# Fitting a helical minibinder to a VapC family toxin

A tyrosine stood out on one helix of the binding site, with a methionine and a leucine nearby and charged residues to either side. It belonged to the target, a VapC family toxin from a type II toxin-antitoxin system of Fibrobacter sp.

Target sequence: MATESSQKLKVYAETTFFSYLTGRLTTDRLVTYRQMLTRSWWTNVAPLCEVFVSQHVIAEAKDGDSEQADKRLSSIAGVSELDGFKPEVIELARKLIDGFAVPKTEGADALHIATAAYYGMDVLLTWNCKHMANPFTLPKTKKILEAAGFACPNVTTPERFMEDQENE

Starting minibinder, 81 residues: MKKLLSNAFILRFLASVIPPLDELAEEAGVDIEEILESLFEFAEKQISKHSDGDEAYELVEEKIDKVFEKLKEKKKKKKKK

The two are predicted to dock like this:
């Protein structure tokens, strides 16, 4: 008899997720499409998962316009928080930068990846296709993480996640 | 086994009508944000309610058509004052 695992997926949702979650729907097709997908994921998928953030997500969520920051922080309230300041996480982020998986100007992106990997997250959920969910850099990210003794999480977008779920 | 439209496809379709909808809403003097929020809520309800994605898609398409017709009527009303 086939049985499904009772364990929920562990999902680290980084700051761009919450930015799209709380943003107003606008006339920009791409932005609004991503906002709708993000809202749908939060309503329909998040309850089936264990969702996590870190101090790095919270710190980034405080930036910018105060009204929008309040909305992002409110949406994060009650989400489980990982300790992203452990020395081991910081060192793993440095390895990602030193190995050119992440540009040295993008320390926060490296910290998100390192936090997700260190704590054994199944998924790193992001809209950052330039520096995180990037098929041209992910093989390098995976190599660096595995050399350091960590499995690489599935770094993906809400869109990709939902498409994969519907095809099961 | 019947293939189903993905939920992402339905939301992408909704997003695809934003440009013509924005133009008409502007002409009718209506706030497009309210229209988009209403359409999104309707689409999510149909996606949640129907396991057959084709059925959800058809209902969303029908709702969009009704919204366009309402805006066309409001545009005529605005011209008459």
């Amino acid at each position: 008899m086939a049985t499904e695992s009772s364990q929920k997926l562990k999902v680290y949702a980084e700051t761009t997720f919450f930015s799209y979650l709380t943003g107003r729907l606008t006339t920009d097709r791409l932005v609004t499409y991503r906002q709708m997908l993000t809202r749908s994921w939060w309503t329909n998928v998040a309850p089936l998962c264990e969702v996590f953030v870190s101090q790095h997500v919270i710190a980034e969520a405080k930036d910018g316009d105060s009204e929008q920051a309040d909305k992002r922080l409110s949406s994060i309230a009650g989400v489980s928080e990982l300790d992203g300041f452990k020395p081991e996480v910081i060192e793993l982020a440095r390895k990602l930068i030193d190995g050119f998986a992440v540009p040295k100007t993008e320390g926060a992106d490296a910290l998100h990846i390192a936090t997700a990997a260190y704590y054994g997250m199944d998924v790193l959920l992001t809209w950052n296709c330039k520096h995180m969910a990037n098929p041209f850099t992910l093989p390098k990210t995976k190599k660096i993480l595995e050399a350091a003794g960590f499995a690489c999480p599935n770094v993906t977008t809400p869109e990709r996640f939902m498409e994969d779920q519907e095809n099961e | 086994m019947k293939k189903l439209l993905s939920n992402a496809f339905i939301l992408r379709f909704l997003a695809s009508v934003i440009p013509p909808l924005d133009e008409l809403a502007e002409e009718a003097g209506v706030d497009i944000e309210e229209i988009l929020e209403s359409l999104f809520e309707f689409a999510e309800k149909q996606i949640s309610k129907h396991s057959d994605g084709d059925e959800a898609y058809e209902l969303v398409e029908e709702k969009i058509d009704k919204v366009f017709e309402k805006l066309k009527e409001k545009k005529k009303k605005k011209k008459k004052k």

All structures and changes in binding were computed by a model, not measured. Each trial made one or more swaps in the baseline, the best design up to that point.

## The target loop and its neighboring helix

In trial 1, swapping in P19A gave a weaker predicted binder. The proline, in binder helix 1, had rested against target R29, whereas alanine found no steady partner. Alanine usually suits a helix better, but here the ring's contact apparently mattered more.

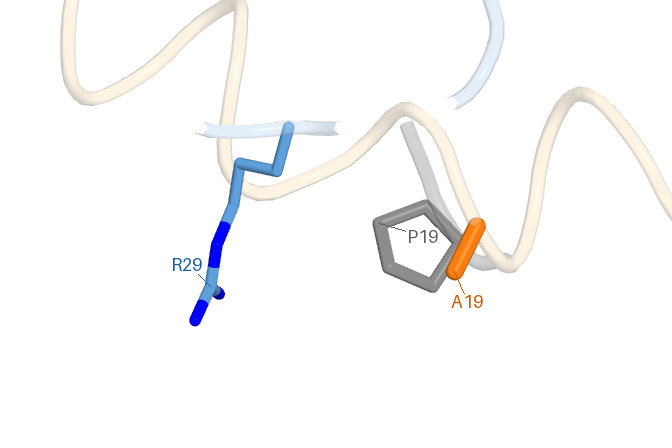
P19A near target R29, with the old side chain in gray, the new one in orange and the target in blue. The close-ups each come from a single predicted structure, whose polar contacts are dashed; the text goes by what most predictions agree on, which may be fewer bonds.

The E37V mutant of trial 2 looked like a large step backward in the model. The glutamate, in binder helix 2, had lain against target L25 and formed a salt bridge with target R39. The variant could not be placed reliably, perhaps because valine has neither the reach nor the charge to pair with arginine.

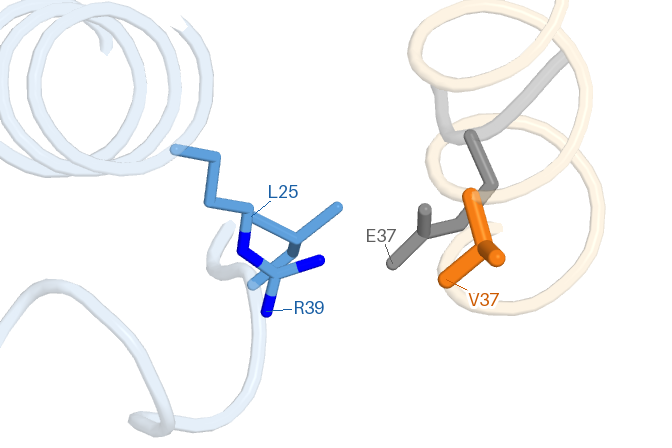
E37V beside target L25 and R39.

Predicted binding strength for trial 3, combining I18N, E33Q and E37I, seemed far lower than for the baseline. Binder I18 had touched target T27 and T32, while the glutamates had met target R24, L25 and R39. No dependable structure emerged. Making a hydrophobic contact polar and removing charges near arginines could each have hurt.

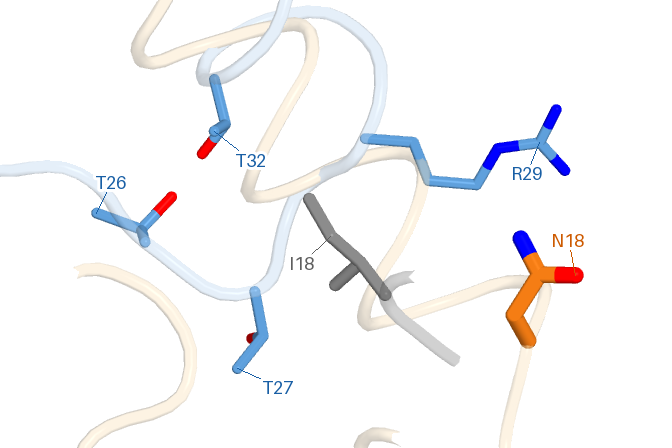
I18N laid onto the baseline pose, near target T26, T27, R29 and T32.

## Around target Y33 and M36

In trial 4, grafting R12K and A15Y onto the baseline greatly loosened its predicted grip. Both helix 1 residues had leaned on target Y33, and R12 had also hydrogen-bonded to it and formed salt bridges with target E159 and E163. The new arrangement was uncertain, though a ring in place of a methyl group might have crowded the target tyrosine.

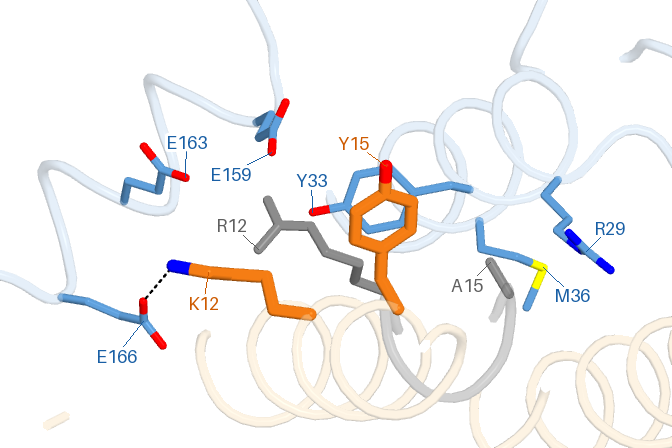
R12K and A15Y with target R29, Y33, M36, E159 and E163.

When the binder underwent E37G, F40V and E44Q in trial 5, its complex was expected to form far less readily. Binder F40 had covered target M36 and R39, E44 had hydrogen-bonded to target S40 and N44, and E37 had paired with target R39. The model settled on no clear fit. Lost packing, lost charge and a helix weakened by glycine were all plausible causes.

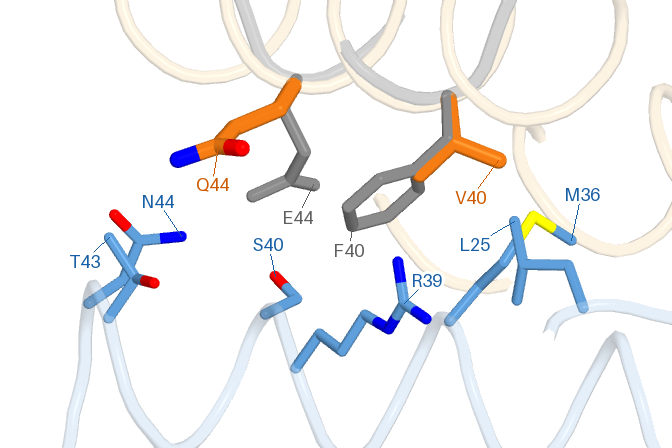
F40V and E44Q laid onto the baseline pose, near target M36, R39, S40 and N44.

Swapping in R12K alone, in trial 6, left predicted binding about equal to the baseline's, and arginine was retained. Lysine still lay against target Y33 but lacked the hydrogen bond and both salt bridges. Those polar contacts therefore seemed to add little, which pointed to A15Y, alone or in combination, as the trouble in trial 4.

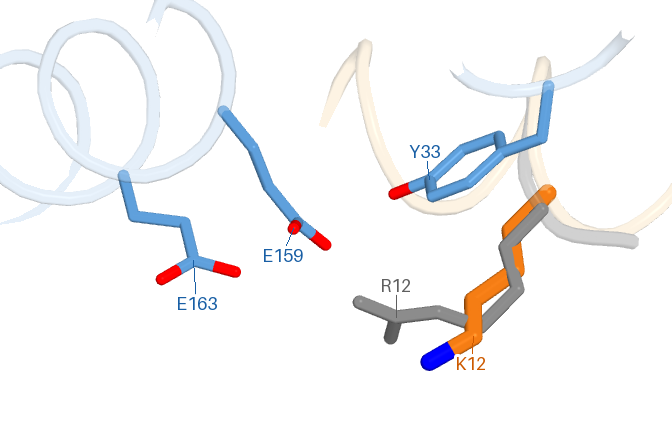
R12K beside target Y33, E159 and E163.

The L11E mutant of trial 7 looked like a severe setback for predicted binding. Binder L11 had nestled against target M36 and L37, and the variant had no trustworthy placement. Burying a carboxylate against these hydrophobic residues would probably strip away its water without supplying a compensating charge.

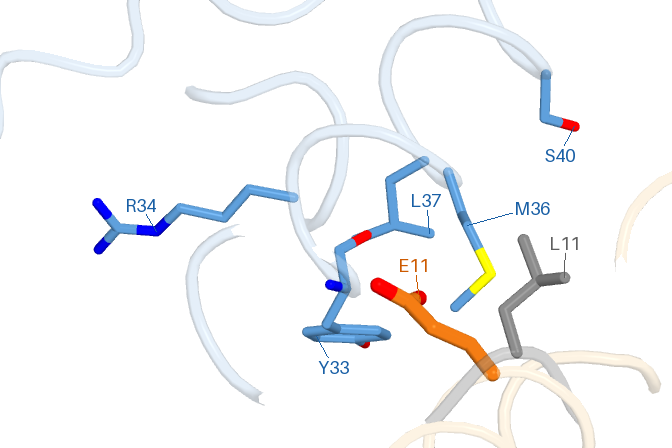
L11E laid onto the baseline pose, near target Y33, M36, L37 and S40.

## The acidic helix and the loop across the site

Computed binding strength for the A8N and L36W variant, trial 8, fell far below the baseline's. Binder A8 had only grazed target Y33, L37, E163 and E166, while binder L36 had met target L25. The new contacts were unresolved, so a polar group in a partly hydrophobic spot and an oversized ring both remained suspects.

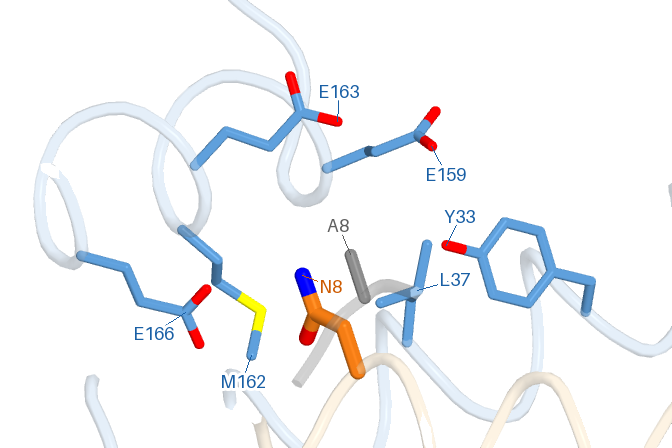
A8N among target Y33, L37, M162, E163 and E166.

Grafting R12F and L36F onto the baseline in trial 9 sharply weakened its modelled hold. One ring replaced the partner of target Y33, E159 and E163, and the other replaced a partner of target L25. No convincing complex resulted. Either rigid ring might have fitted poorly where a more flexible chain had served.

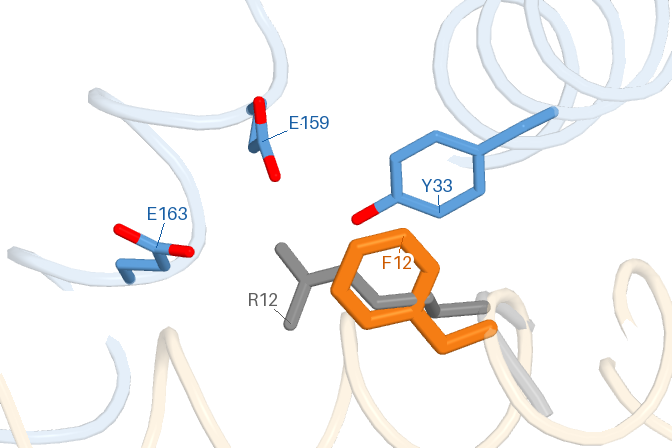
R12F laid onto the baseline pose, near target Y33, E159 and E163.

With E33D in trial 10, the complex was predicted to form much less readily. Binder E33 had reached target R24, but the variant's position was uncertain. Aspartate keeps the charge while being shorter and less favorable in a helix. Either difference might have mattered, although the old contact hardly explained so large a loss.

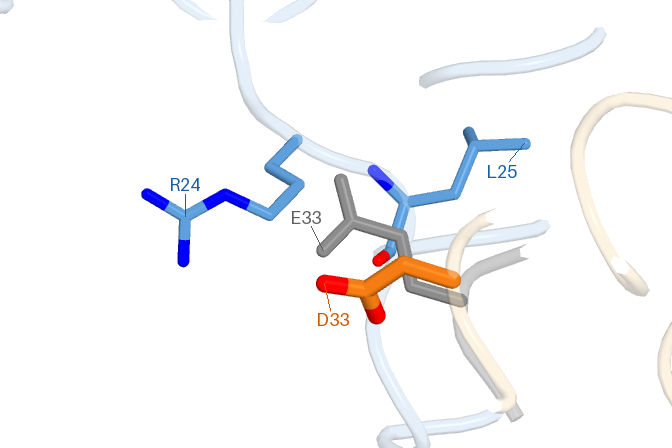
E33D beside target R24 and L25.

In trial 11, swapping in I18F produced a far weaker predicted binder. The isoleucine had fitted against target T27 and T32, and the model could not seat the variant with confidence. Hydrophobicity alone appeared insufficient here, possibly because the space was too tight for a ring.

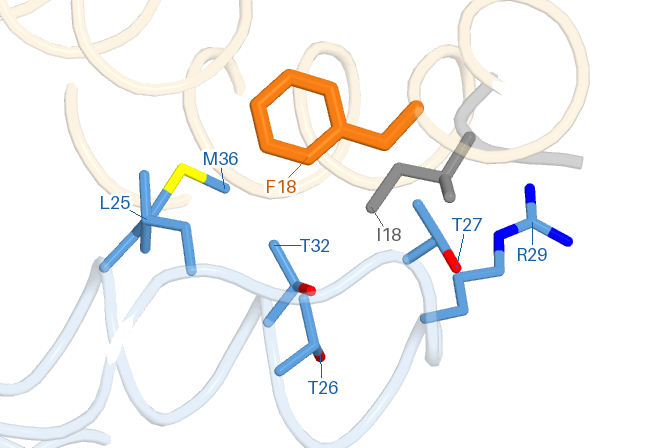
I18F among target T26, T27, R29 and T32.

## Along the central target helix

The A15D, S16G and L36V mutant of trial 12 looked much worse in the prediction. Binder A15 had sat against target Y33, S16 had brushed target R29, and L36 had contacted target L25. No reliable structure was obtained. A charge against the tyrosine, a more flexible helix and a shorter hydrophobic side chain could all have contributed.

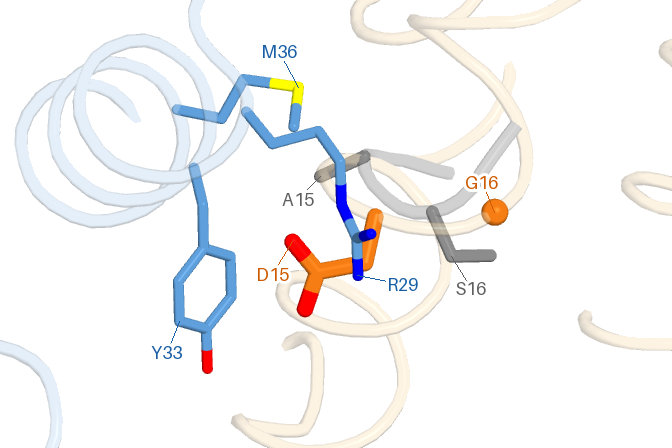
A15D and S16G laid onto the baseline pose, near target R29, Y33 and M36.

Predicted binding strength for the I32V and F40Y variant, trial 13, seemed higher than for the baseline, and both swaps were carried forward. Binder Y40 kept the ring's contacts with target M36 and R39, added target L25, and hydrogen-bonded to the backbone of target S40. Binder V32 only skimmed target T27, which isoleucine had pressed against, while binder L36 gained contact with target T26. Adding a hydroxyl without sacrificing aromatic packing was a likely explanation, but neither swap was tested alone.

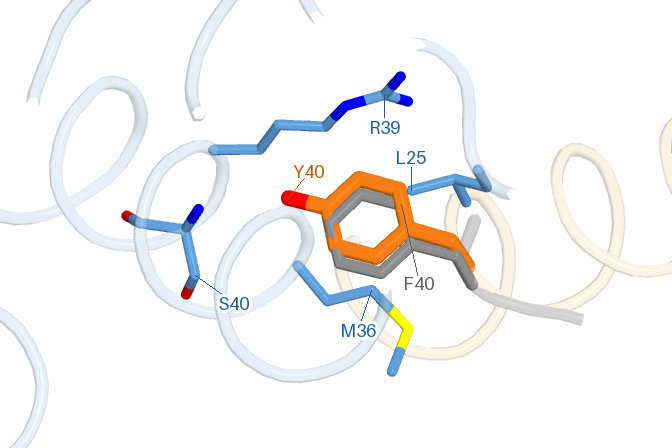
F40Y with target L25, M36, R39 and S40.

In trial 14, grafting E37L, Y40R and S48W onto this baseline greatly loosened its predicted grip. The swaps removed the acid paired with target R39 and the ring lying on target M36, and put bulk where serine had scarcely reached target N44. The resulting geometry was unclear, though repulsion between the new arginine and target R39 was one possible cost.

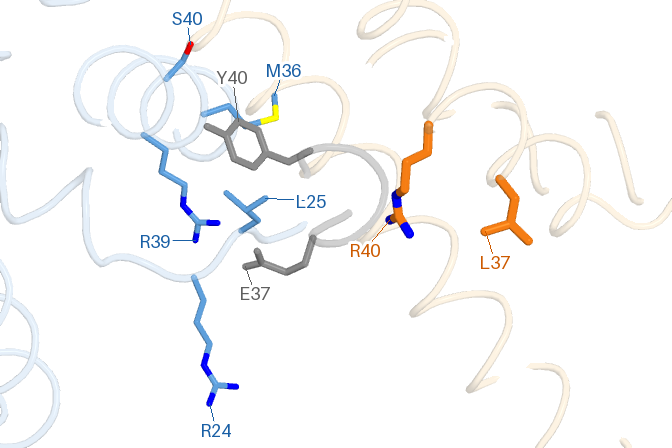
Y40R and E37L laid onto the baseline pose, near target L25, M36, R39 and S40.

## The surface around target L37 and M162

When the binder underwent A8V in trial 15, its complex was expected to form far more readily, and this variant became the baseline. Alanine had made only glancing contact with target Y33, L37 and M162, whereas valine settled against target L37, M162 and E163. Elsewhere, binder L4, L5 and V32 gained contacts with target M162, E163 and T27, respectively. The extra methyl groups probably filled a gap and helped seat the start of helix 1.

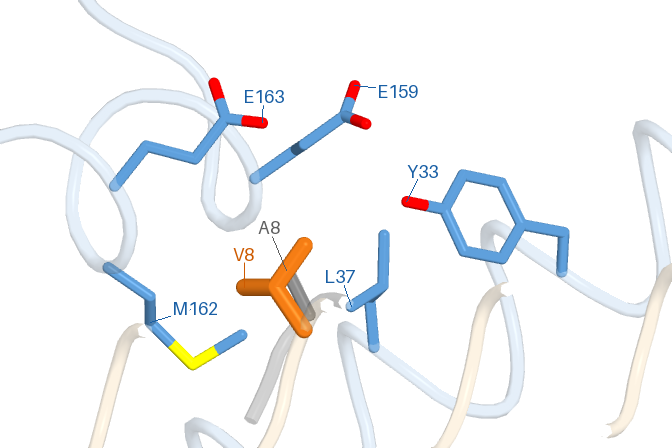
A8V among target Y33, L37, M162 and E163.

Swapping in K3S, L11F and E44Q in trial 16 gave a stronger predicted binder, and all three were kept. Binder S3 hydrogen-bonded to target E166, where lysine had lacked a steady partner. Binder F11 retained target M36 and L37 and extended to target Y33 and S40, suggesting that this patch had room for a larger hydrophobic group. Binder Q44 kept its contact with target T43 and its hydrogen bond to target N44 but released target S40, and binder V8 lost its packing against target L37 and E163. The net gain could not be assigned to any one swap.

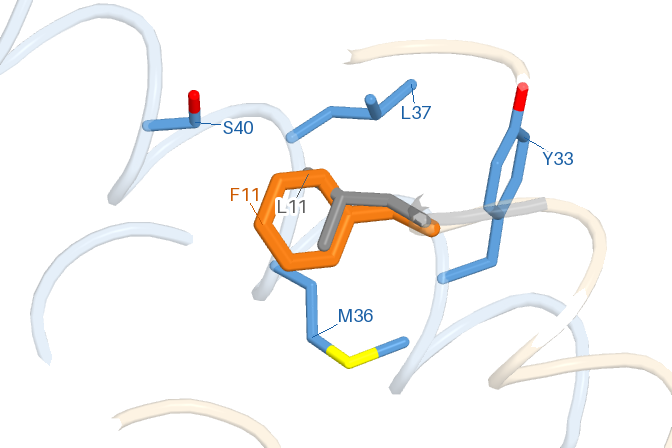
L11F against target Y33, M36, L37 and S40.

## The whole interface

The best design came from trial 16 and carried K3S, A8V, L11F, I32V, F40Y and E44Q. Its interface was confidently modelled, and its predicted binding was far better than that of the starting design.

Final sequence: MKSLLSNVFIFRFLASVIPPLDELAEEAGVDVEEILESLYEFAQKQISKHSDGDEAYELVEEKIDKVFEKLKEKKKKKKKK

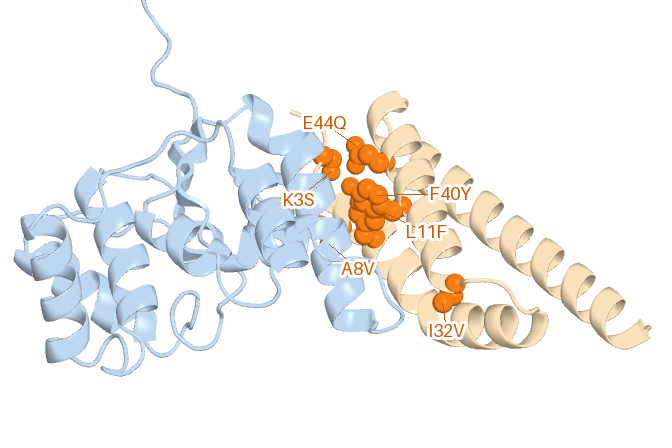
The final complex, with the target in pale blue, the binder in pale orange and side chains that differ from the start as orange spheres.

The predictions favored a hydrophobic face on binder helix 1, sized to each position: valine at 8 against target M162, leucine or phenylalanine at 11 over target M36 and L37, isoleucine at 18 and proline at 19. Beside target Y33, alanine remained at 15, and either arginine or lysine served at 12.

On helix 2, they favored glutamates at 33 and 37, facing target R24 and R39, with leucine retained at 36. Tyrosine at 40 and glutamine at 44, like serine at 3 in the opening loop, supplied hydrogen bonds, although their support came only from combined swaps.

The predictions argued against an acid at binder position 11, a ring at 18, alanine at 19, a shorter acid at 33 and loss of the glutamate at 37. Less directly, they also discouraged bulk or charge at 15 and aromatic side chains at 36.